# Fitting a minibinder to an HPt domain

A surface that mixes aromatic rings, small aliphatic groups and charges of both signs poses a chemical problem: a partner must cover the nonpolar parts without stranding polar groups away from water. Here that surface belonged to an HPt domain-containing protein from Bacteroidota, and the partner was an 80-residue minibinder. Nothing was measured; all structures and effects on binding were computed.

Target sequence: MVNKQAFTDTFQYFDKEVIIEIIDIFIDETPERLNGLEQNINEANFEKLRFNAHSLKGVVANFAAPAAVEKIKTLEKTAAELIETGGADFDKEIMLLNLATIKEMVYEMIEDLKVIKAES

Starting binder: NNGLSKKEVVLKVMRNLFDLYAENQDDEFLKAAKEFLEEVENAKSDDEVFDILEDFIDEYSYDFNEKLARLILKHIKESN

Folding the sequences together gives this model.
Amino acid sequence: MVNKQAFTDTFQYFDKEVIIEIIDIFIDETPERLNGLEQNINEANFEKLRFNAHSLKGVVANFAAPAAVEKIKTLEKTAAELIETGGADFDKEIMLLNLATIKEMVYEMIEDLKVIKAES
Amino acid sequence: NNGLSKKEVVLKVMRNLFDLYAENQDDEFLKAAKEFLEEVENAKSDDEVFDILEDFIDEYSYDFNEKLARLILKHIKESN
């Protein structure tokens, strides 16, 4: 999921302890953010969903995982459309399936980053 | 570390991060990112570089990974 070369190109200027700290912030932060998105969908809170999806997109983008970023961008766009239409055509089950795909991608990123962390 | 100045490190790291953002941000953010890189390049001191980076983080924290960016700023400021 994570492009290791792009990660290395970006962060090669830092000592291994800093690289570990960068990775640990991602690992510690993202499960809680994913739980927040699930809550936003369950509550049909499309304003918070859009805000939190945009924020997660920024967090994930720094770790060179374009496939994950694209899926989060799609969720953000869907939330923006639901805000605009007042929830027209909202399908909670489809949105939860889309979030499940994002969760799988982010947990795969976590495993990739754990490997990079162990090599640091 | 590689004999790079603090300005050079900021430019290299932030340019790579902005390249990762390019397809996923609006034109306004991408224009601001370009202006940021120009401001850093023209900075006359390390303190000026840090102020420019801190101001960028403050303004774009929602669009940008604030925790990561503040960690980058902290470690570059503290490096010798």
């Amino acid at each position: 999921m994570v492009n290791k070369q792009a990660f290395t190109d970006t962060f090669q200027y830092f000592d291994k302890e800093v690289i570990i700290e960068i990775i640990d912030i991602f690992i510690d932060e993202t499960p809680e953010r994913l739980n927040g998105l699930e809550q936003n969908i369950n509550e049909a809170n499309f304003e918070k969903l859009r805000f939190n999806a945009h924020s997660l997109k920024g967090v994930v983008a720094n770790f060179a995982a374009p496939a994950a970023v694209e899926k989060i961008k799609t969720l953000e766009k869907t939330a923006a459309e639901l805000i605009e239409t007042g929830g027209a055509d909202f399908d909670k089950e489809i949105m939860l399936l889309n979030l499940a795909t994002i969760k799988e991608m982010v947990y795969e990123m976590i495993e990739d980053l754990k490997v990079i962390k162990a090599e640091s | 570390n590689n004999g790079l100045s603090k300005k050079e490190v900021v430019l290299k790291v932030m340019r790579n991060l902005f390249d990762l953002y390019a397809e996923n941000q609006d034109d306004e953010f991408l224009k601001a990112a370009k202006e940021f890189l120009e401001e850093v390049e023209n900075a006359k001191s390390d303190d000026e570089v840090f102020d420019i980076l801190e101001d960028f983080i403050d303004e774009y924290s929602y669009d940008f990974n604030e925790k990561l960016a503040r960690l980058i700023l902290k470690h570059i400021k503290e490096s010798n």

Each round introduced mutations into the parent, the best binder up to that point.

## Helix 4 and the contact loops

The first round changed binder lysine 67 to glutamine and leucine 68 to arginine. In helix 4, the lysine had rested against target Ile25, and the leucine against target Phe11, Ile22 and Asn62. Predicted affinity decreased. Gln67 only grazed the target, while Arg68 exchanged target Phe11 for Phe63. A charge among nonpolar groups was plausibly costly, although neither mutation was tested alone.

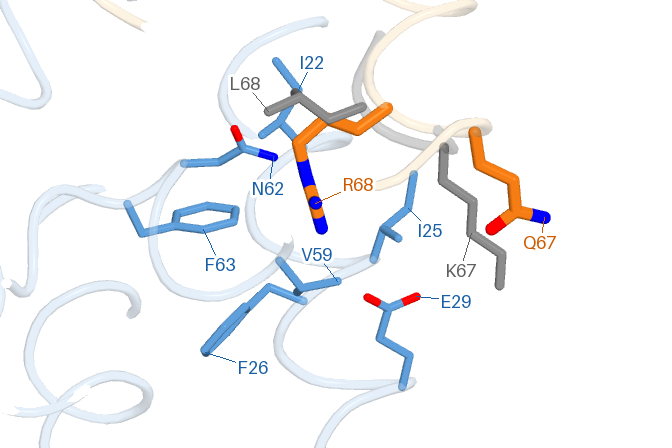
Leucine 68 to arginine and lysine 67 to glutamine near target Ile22, Ile25 and Asn62, with old side chains gray, new ones orange and target residues blue. Only one of the repeated predictions is pictured each time, with dashes for its possible hydrogen bonds; the text follows the consensus of the predictions, so the two can differ.

Next came two loop mutations, asparagine 24 to phenylalanine and asparagine 65 to aspartate. Asn24 had touched target Val69 and made a backbone hydrogen bond to target Lys57; Asn65 had touched target Val59. The pair came out ahead in the prediction and was kept. Those contacts persisted, and Phe24 added target Pro66 and Glu70. Its broader coverage may have outweighed placing Asp65 near the like-charged target Glu29.

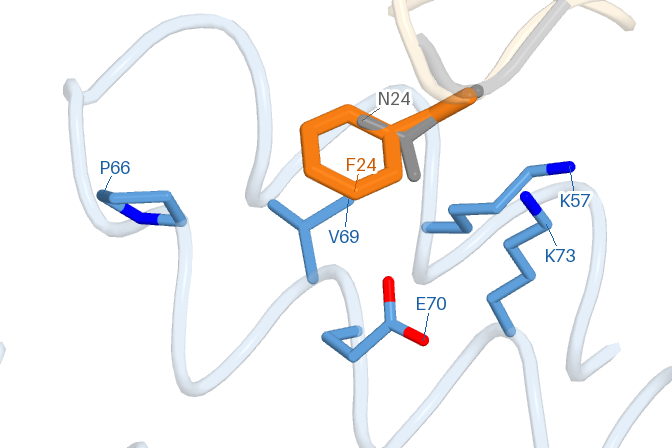
Asparagine 24 to phenylalanine beside target Pro66, Val69 and Glu70.

Changing aspartate 65 to glutamate lengthened the acid lying against target Val59. This variant was predicted to bind more weakly. Glu65 formed a salt bridge with target Arg33 but stayed near target Glu29, and binder Phe24 lost its backbone hydrogen bond as its contacts shifted. The longer chain may have disturbed the overall fit.

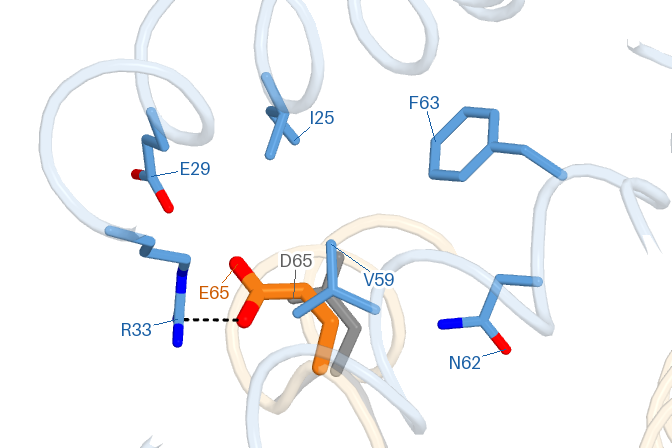
Aspartate 65 to glutamate near target Glu29, Arg33 and Val59.

## Helix 1 and the following loop

Valine 13 to alanine shortened a helix 1 side chain that had met target Tyr13 and Phe14. The variant came out behind in the prediction. Ala13 reached only Phe14, and binder Ile76 lost contact with that ring. A lone methyl group probably filled the space too poorly.

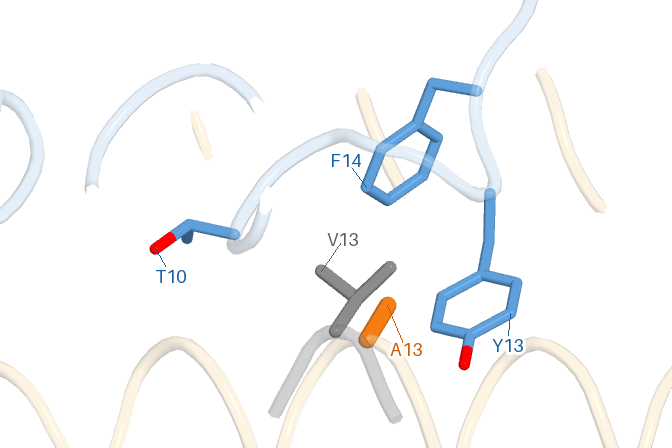
Valine 13 to alanine beside target Tyr13 and Phe14.

Glutamine 25 to phenylalanine replaced a loop residue that had merely brushed target His54. Predicted affinity increased, and the variant became the parent. The ring lay across target Lys57, Gly58 and Ala61. Glycine and alanine leave a helix surface open, which likely suited a flat aromatic group.

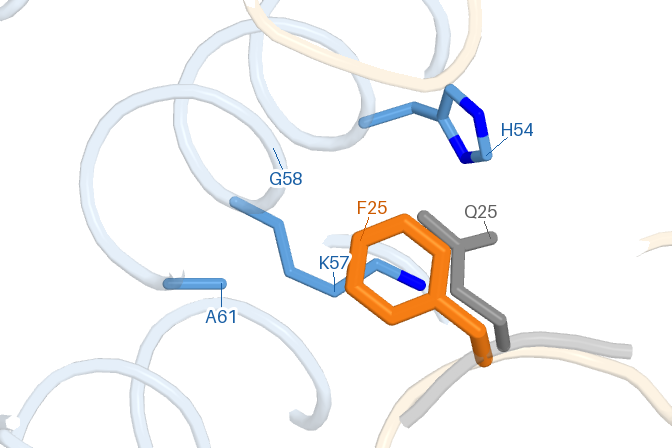
Glutamine 25 to phenylalanine near target Lys57, Gly58 and Ala61.

The neighboring binder ring, then touching target Pro66, Val69, Glu70 and Lys73, was changed from phenylalanine 24 to aspartate. Weaker binding was predicted. Asp24 kept the backbone hydrogen bond and formed a salt bridge with Lys73, but gave up Pro66 and Glu70. The ion pair apparently could not repay the lost packing.

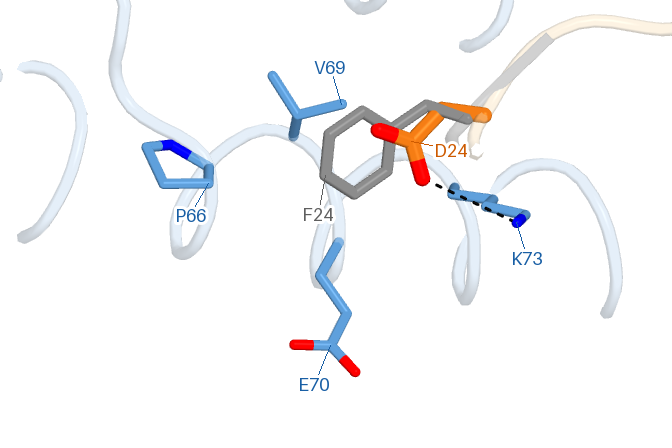
Phenylalanine 24 to aspartate beside target Val69 and Lys73.

Phenylalanine 25 to asparagine put a small amide where the ring had covered target Lys57, Gly58 and Ala61. Predicted affinity fell. Asn25 found no lasting contact, which, like the earlier glutamine, suggested that this patch favored a broad nonpolar face.

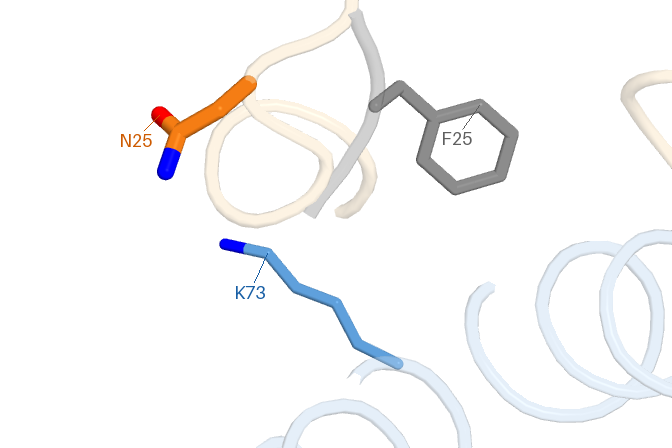
Phenylalanine 25 to asparagine with target Lys73, the old binder laid onto the new pose.

One round combined valine 9 to methionine, tyrosine 21 to phenylalanine and aspartate 63 to serine. Val9 had touched target Tyr13, while Tyr21 and Asp63 had hydrogen-bonded to target Asn62 and His54, respectively. Predicted affinity was essentially unchanged, so the parent stayed. Met9 and Ser63 preserved their predecessors' interactions; Phe21 lost the hydrogen bond but added target Gly58. Gains and losses may have cancelled.

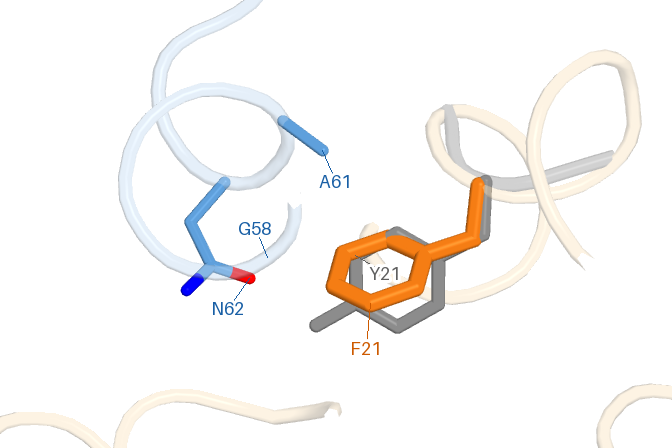
Tyrosine 21 to phenylalanine near target Gly58, Ala61 and Asn62.

## Around the target's aromatic patch

In helix 4, leucine 71 to valine trimmed a residue lying against target Glu21 and Ile22. The variant came out level in the prediction and was set aside. Val71 retained only Glu21, suggesting that this position's contact with Ile22 mattered little.

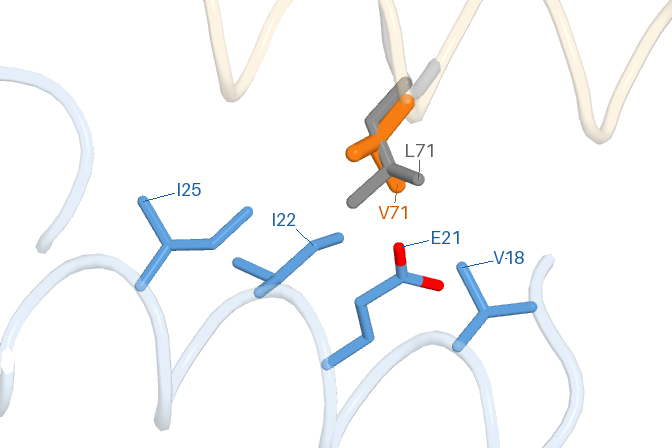
Leucine 71 to valine beside target Glu21 and Ile22.

Isoleucine 72 to leucine moved the branch point of a side chain touching target Phe14. The result was predicted to bind more tightly and was carried forward. Leu72 reached both target Phe11 and Phe14. With volume unchanged, a better match of shape was the likely cause.

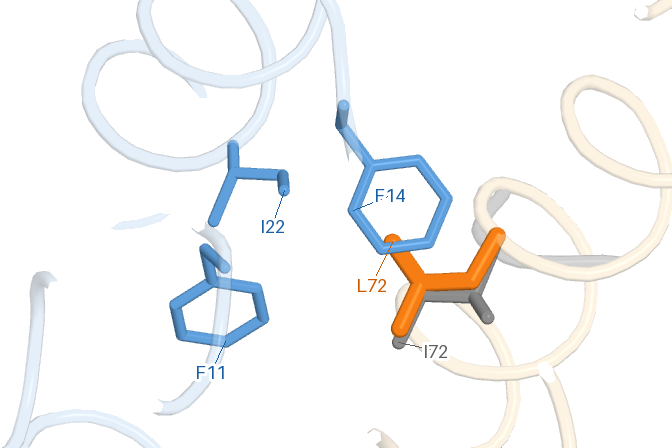
Isoleucine 72 to leucine near target Phe11 and Phe14.

Valine 13 to threonine, aspartate 26 to glutamate and phenylalanine 64 to isoleucine arrived together. Val13 had touched target Tyr13 and Phe14, Asp26 had lacked a steady partner, and Phe64 had skimmed target Gly58. The combination came out ahead in the prediction and became the parent. Thr13 kept only Phe14, Glu26 approached the like-charged target Glu76, and Ile64 remained marginal. These contacts did not explain the gain, though new packing by binder Leu17, Leu20 and Leu68 may have contributed.

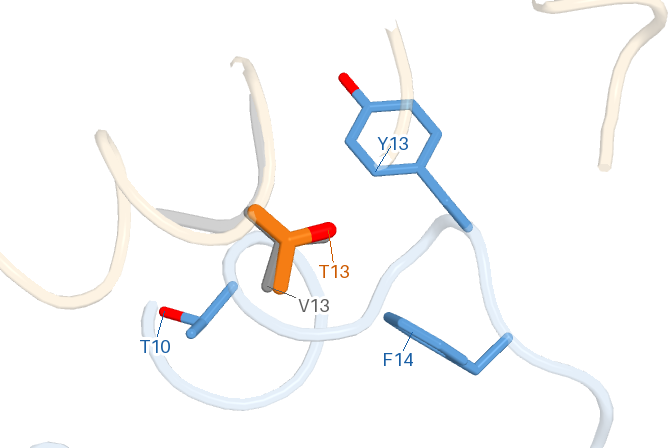
Valine 13 to threonine beside target Thr10, Tyr13 and Phe14.

## The loop before helix 4

Aspartate 65 to serine removed a binder charge beside target Val59. Predicted affinity held about steady, and the aspartate was retained. Ser65 still met Val59; binder Lys67 lost a salt bridge to target Glu29, while packing grew elsewhere. A charge at position 65 thus seemed dispensable.

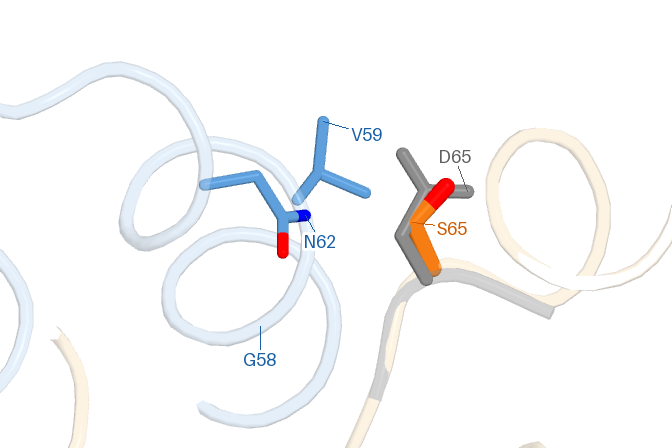
Aspartate 65 to serine near target Val59 and Asn62.

## The face of helix 1 and the loops

Threonine 13 to tryptophan greatly enlarged a residue adjoining target Phe14. The prediction placed it behind the parent. Trp13 gained no new partner, and binder Leu17 and Leu20 both lost target Thr10. The bulky indole may have pushed this part of helix 1 away.

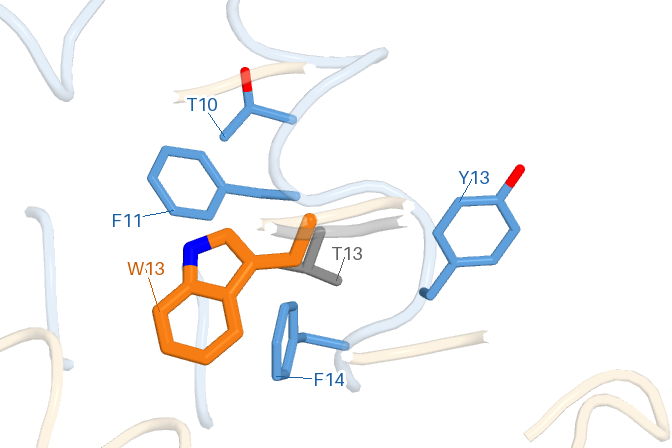
Threonine 13 to tryptophan near target Thr10, Phe11 and Phe14.

Lysine 12 to tryptophan placed the same ring at a position resting on target Tyr13. There was little change in predicted affinity, and the parent stood. Trp12 added target Gln12 and a hydrogen bond to the backbone of target Asp9, but binder Asn16 lost its own bond there, apparently an even trade.

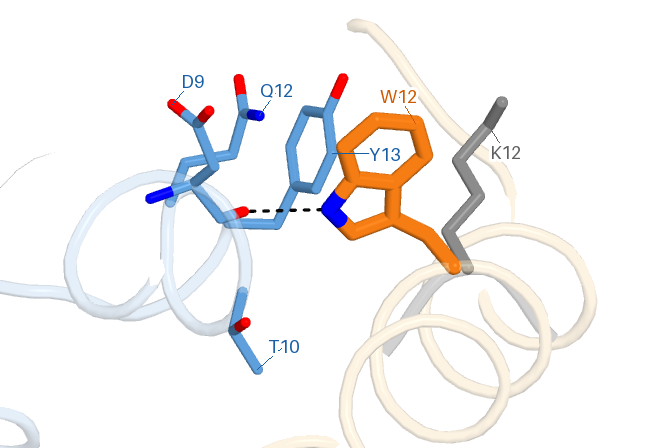
Lysine 12 to tryptophan beside target Asp9, Gln12 and Tyr13.

Glycine 3 to asparagine was paired with valine 9 to isoleucine. The glycine had made no stable contact, and the valine by then touched target Phe14. Binding was predicted to be about as tight as before, and neither was kept. Asn3 stayed unengaged and Ile9 only brushed target Tyr13 and Phe14, consistent with peripheral roles.

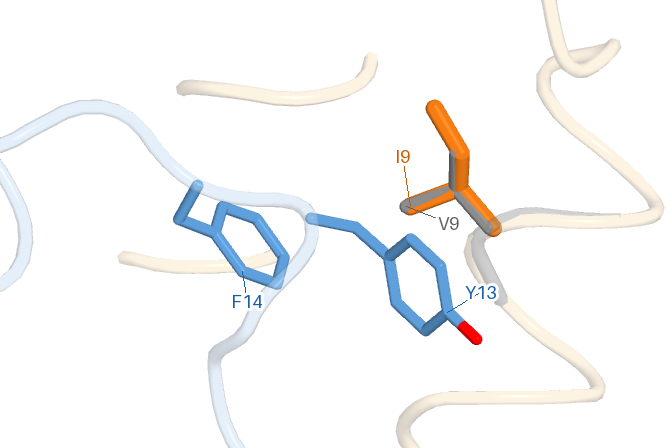
Valine 9 to isoleucine near target Tyr13 and Phe14.

Another round joined leucine 17 to tryptophan with aspartate 65 to threonine. Leu17 had nestled among target Thr10, Phe11 and Asn62, and Asp65 against target Val59. Predicted affinity decreased sharply. Thr65 added a hydrogen bond to Asn62, but neither Trp17 nor binder Leu68 reached Phe11. Crowding by tryptophan was plausible, although threonine's share could not be separated.

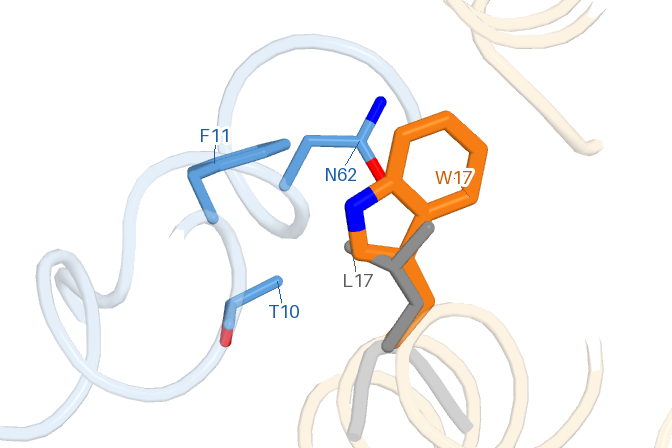
Leucine 17 to tryptophan among target Thr10, Phe11 and Asn62.

Threonine 13 to isoleucine accompanied phenylalanine 25 to isoleucine. The threonine had touched target Phe14, and the ring target Lys57 and Ala61. This pair came out far behind in the prediction. Ile13 added target Tyr13, but the binder's Ile25 held no steady contact. Losing the ring probably hurt, as it had with asparagine, though Ile13 may also have contributed.

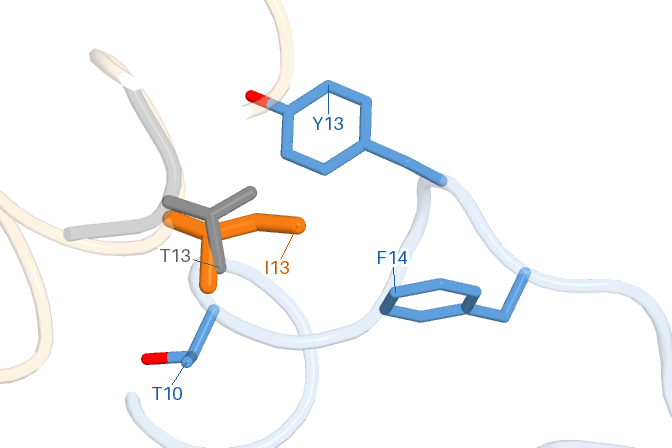
Threonine 13 to isoleucine beside target Tyr13 and Phe14.

Lysine 12 to methionine, isoleucine 64 to glutamine and aspartate 65 to tyrosine altered residues that had touched target Tyr13, Gly58 (faintly) and Val59, respectively. The variant was predicted to bind much more weakly. It could not be placed reliably on the target, so no contacts were available to explain the loss.

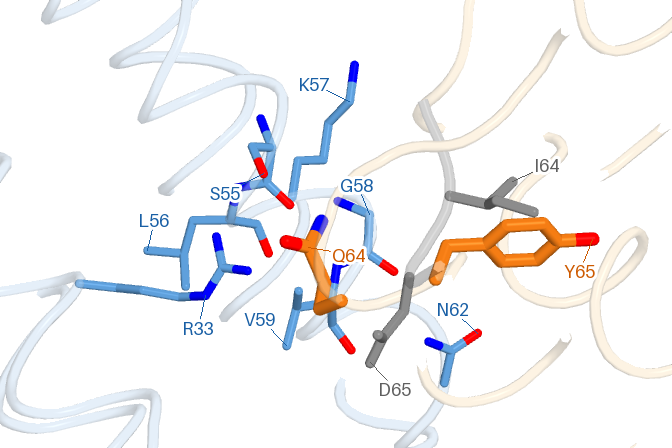
Isoleucine 64 to glutamine and aspartate 65 to tyrosine near target Gly58 and Val59, the variant laid onto the earlier design's pose.

## The assembled interface

The best design emerged from the eleventh round and was predicted to bind far more tightly than the start. It carried Thr13, Phe24, Phe25, Glu26, Ile64, Asp65 and Leu72, and its interface was modelled with confidence.

Final binder: NNGLSKKEVVLKTMRNLFDLYAEFFEDEFLKAAKEFLEEVENAKSDDEVFDILEDFIDEYSYDIDEKLARLLLKHIKESN

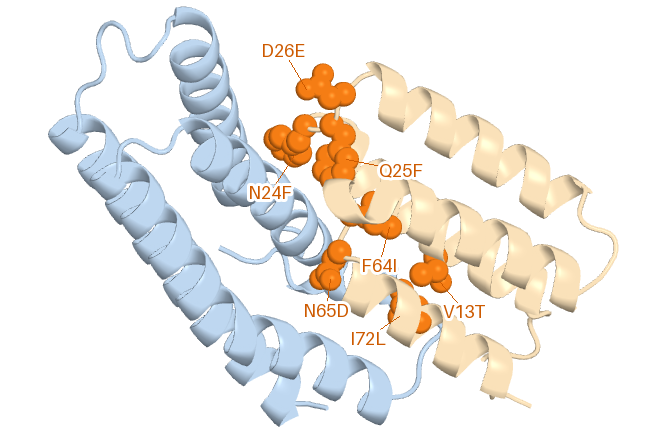
The final complex, with the target pale blue, the binder pale orange and side chains differing from the start as orange spheres.

The predictions favored aromatic rings at binder positions 24 and 25, the first over target Pro66, Val69 and Glu70, the second over target Lys57 and Ala61. Around target Phe11 and Phe14, they favored moderate size and matching shape: leucines at binder positions 17, 68 and 72, and threonine or valine at 13. The evidence for 17 and 68 came only from combined mutations. Binder Asn16, Tyr21, Tyr62 and Asp63 supplied hydrogen bonds, and position 65 suited a short polar residue such as aspartate or serine.

The predictions disfavored alanine or tryptophan at binder position 13, glutamate at 65 and, less certainly, bulk at 17 or charge at 68. They also went against every variant that gave up the ring at 24 or 25, even when a salt bridge was gained in exchange.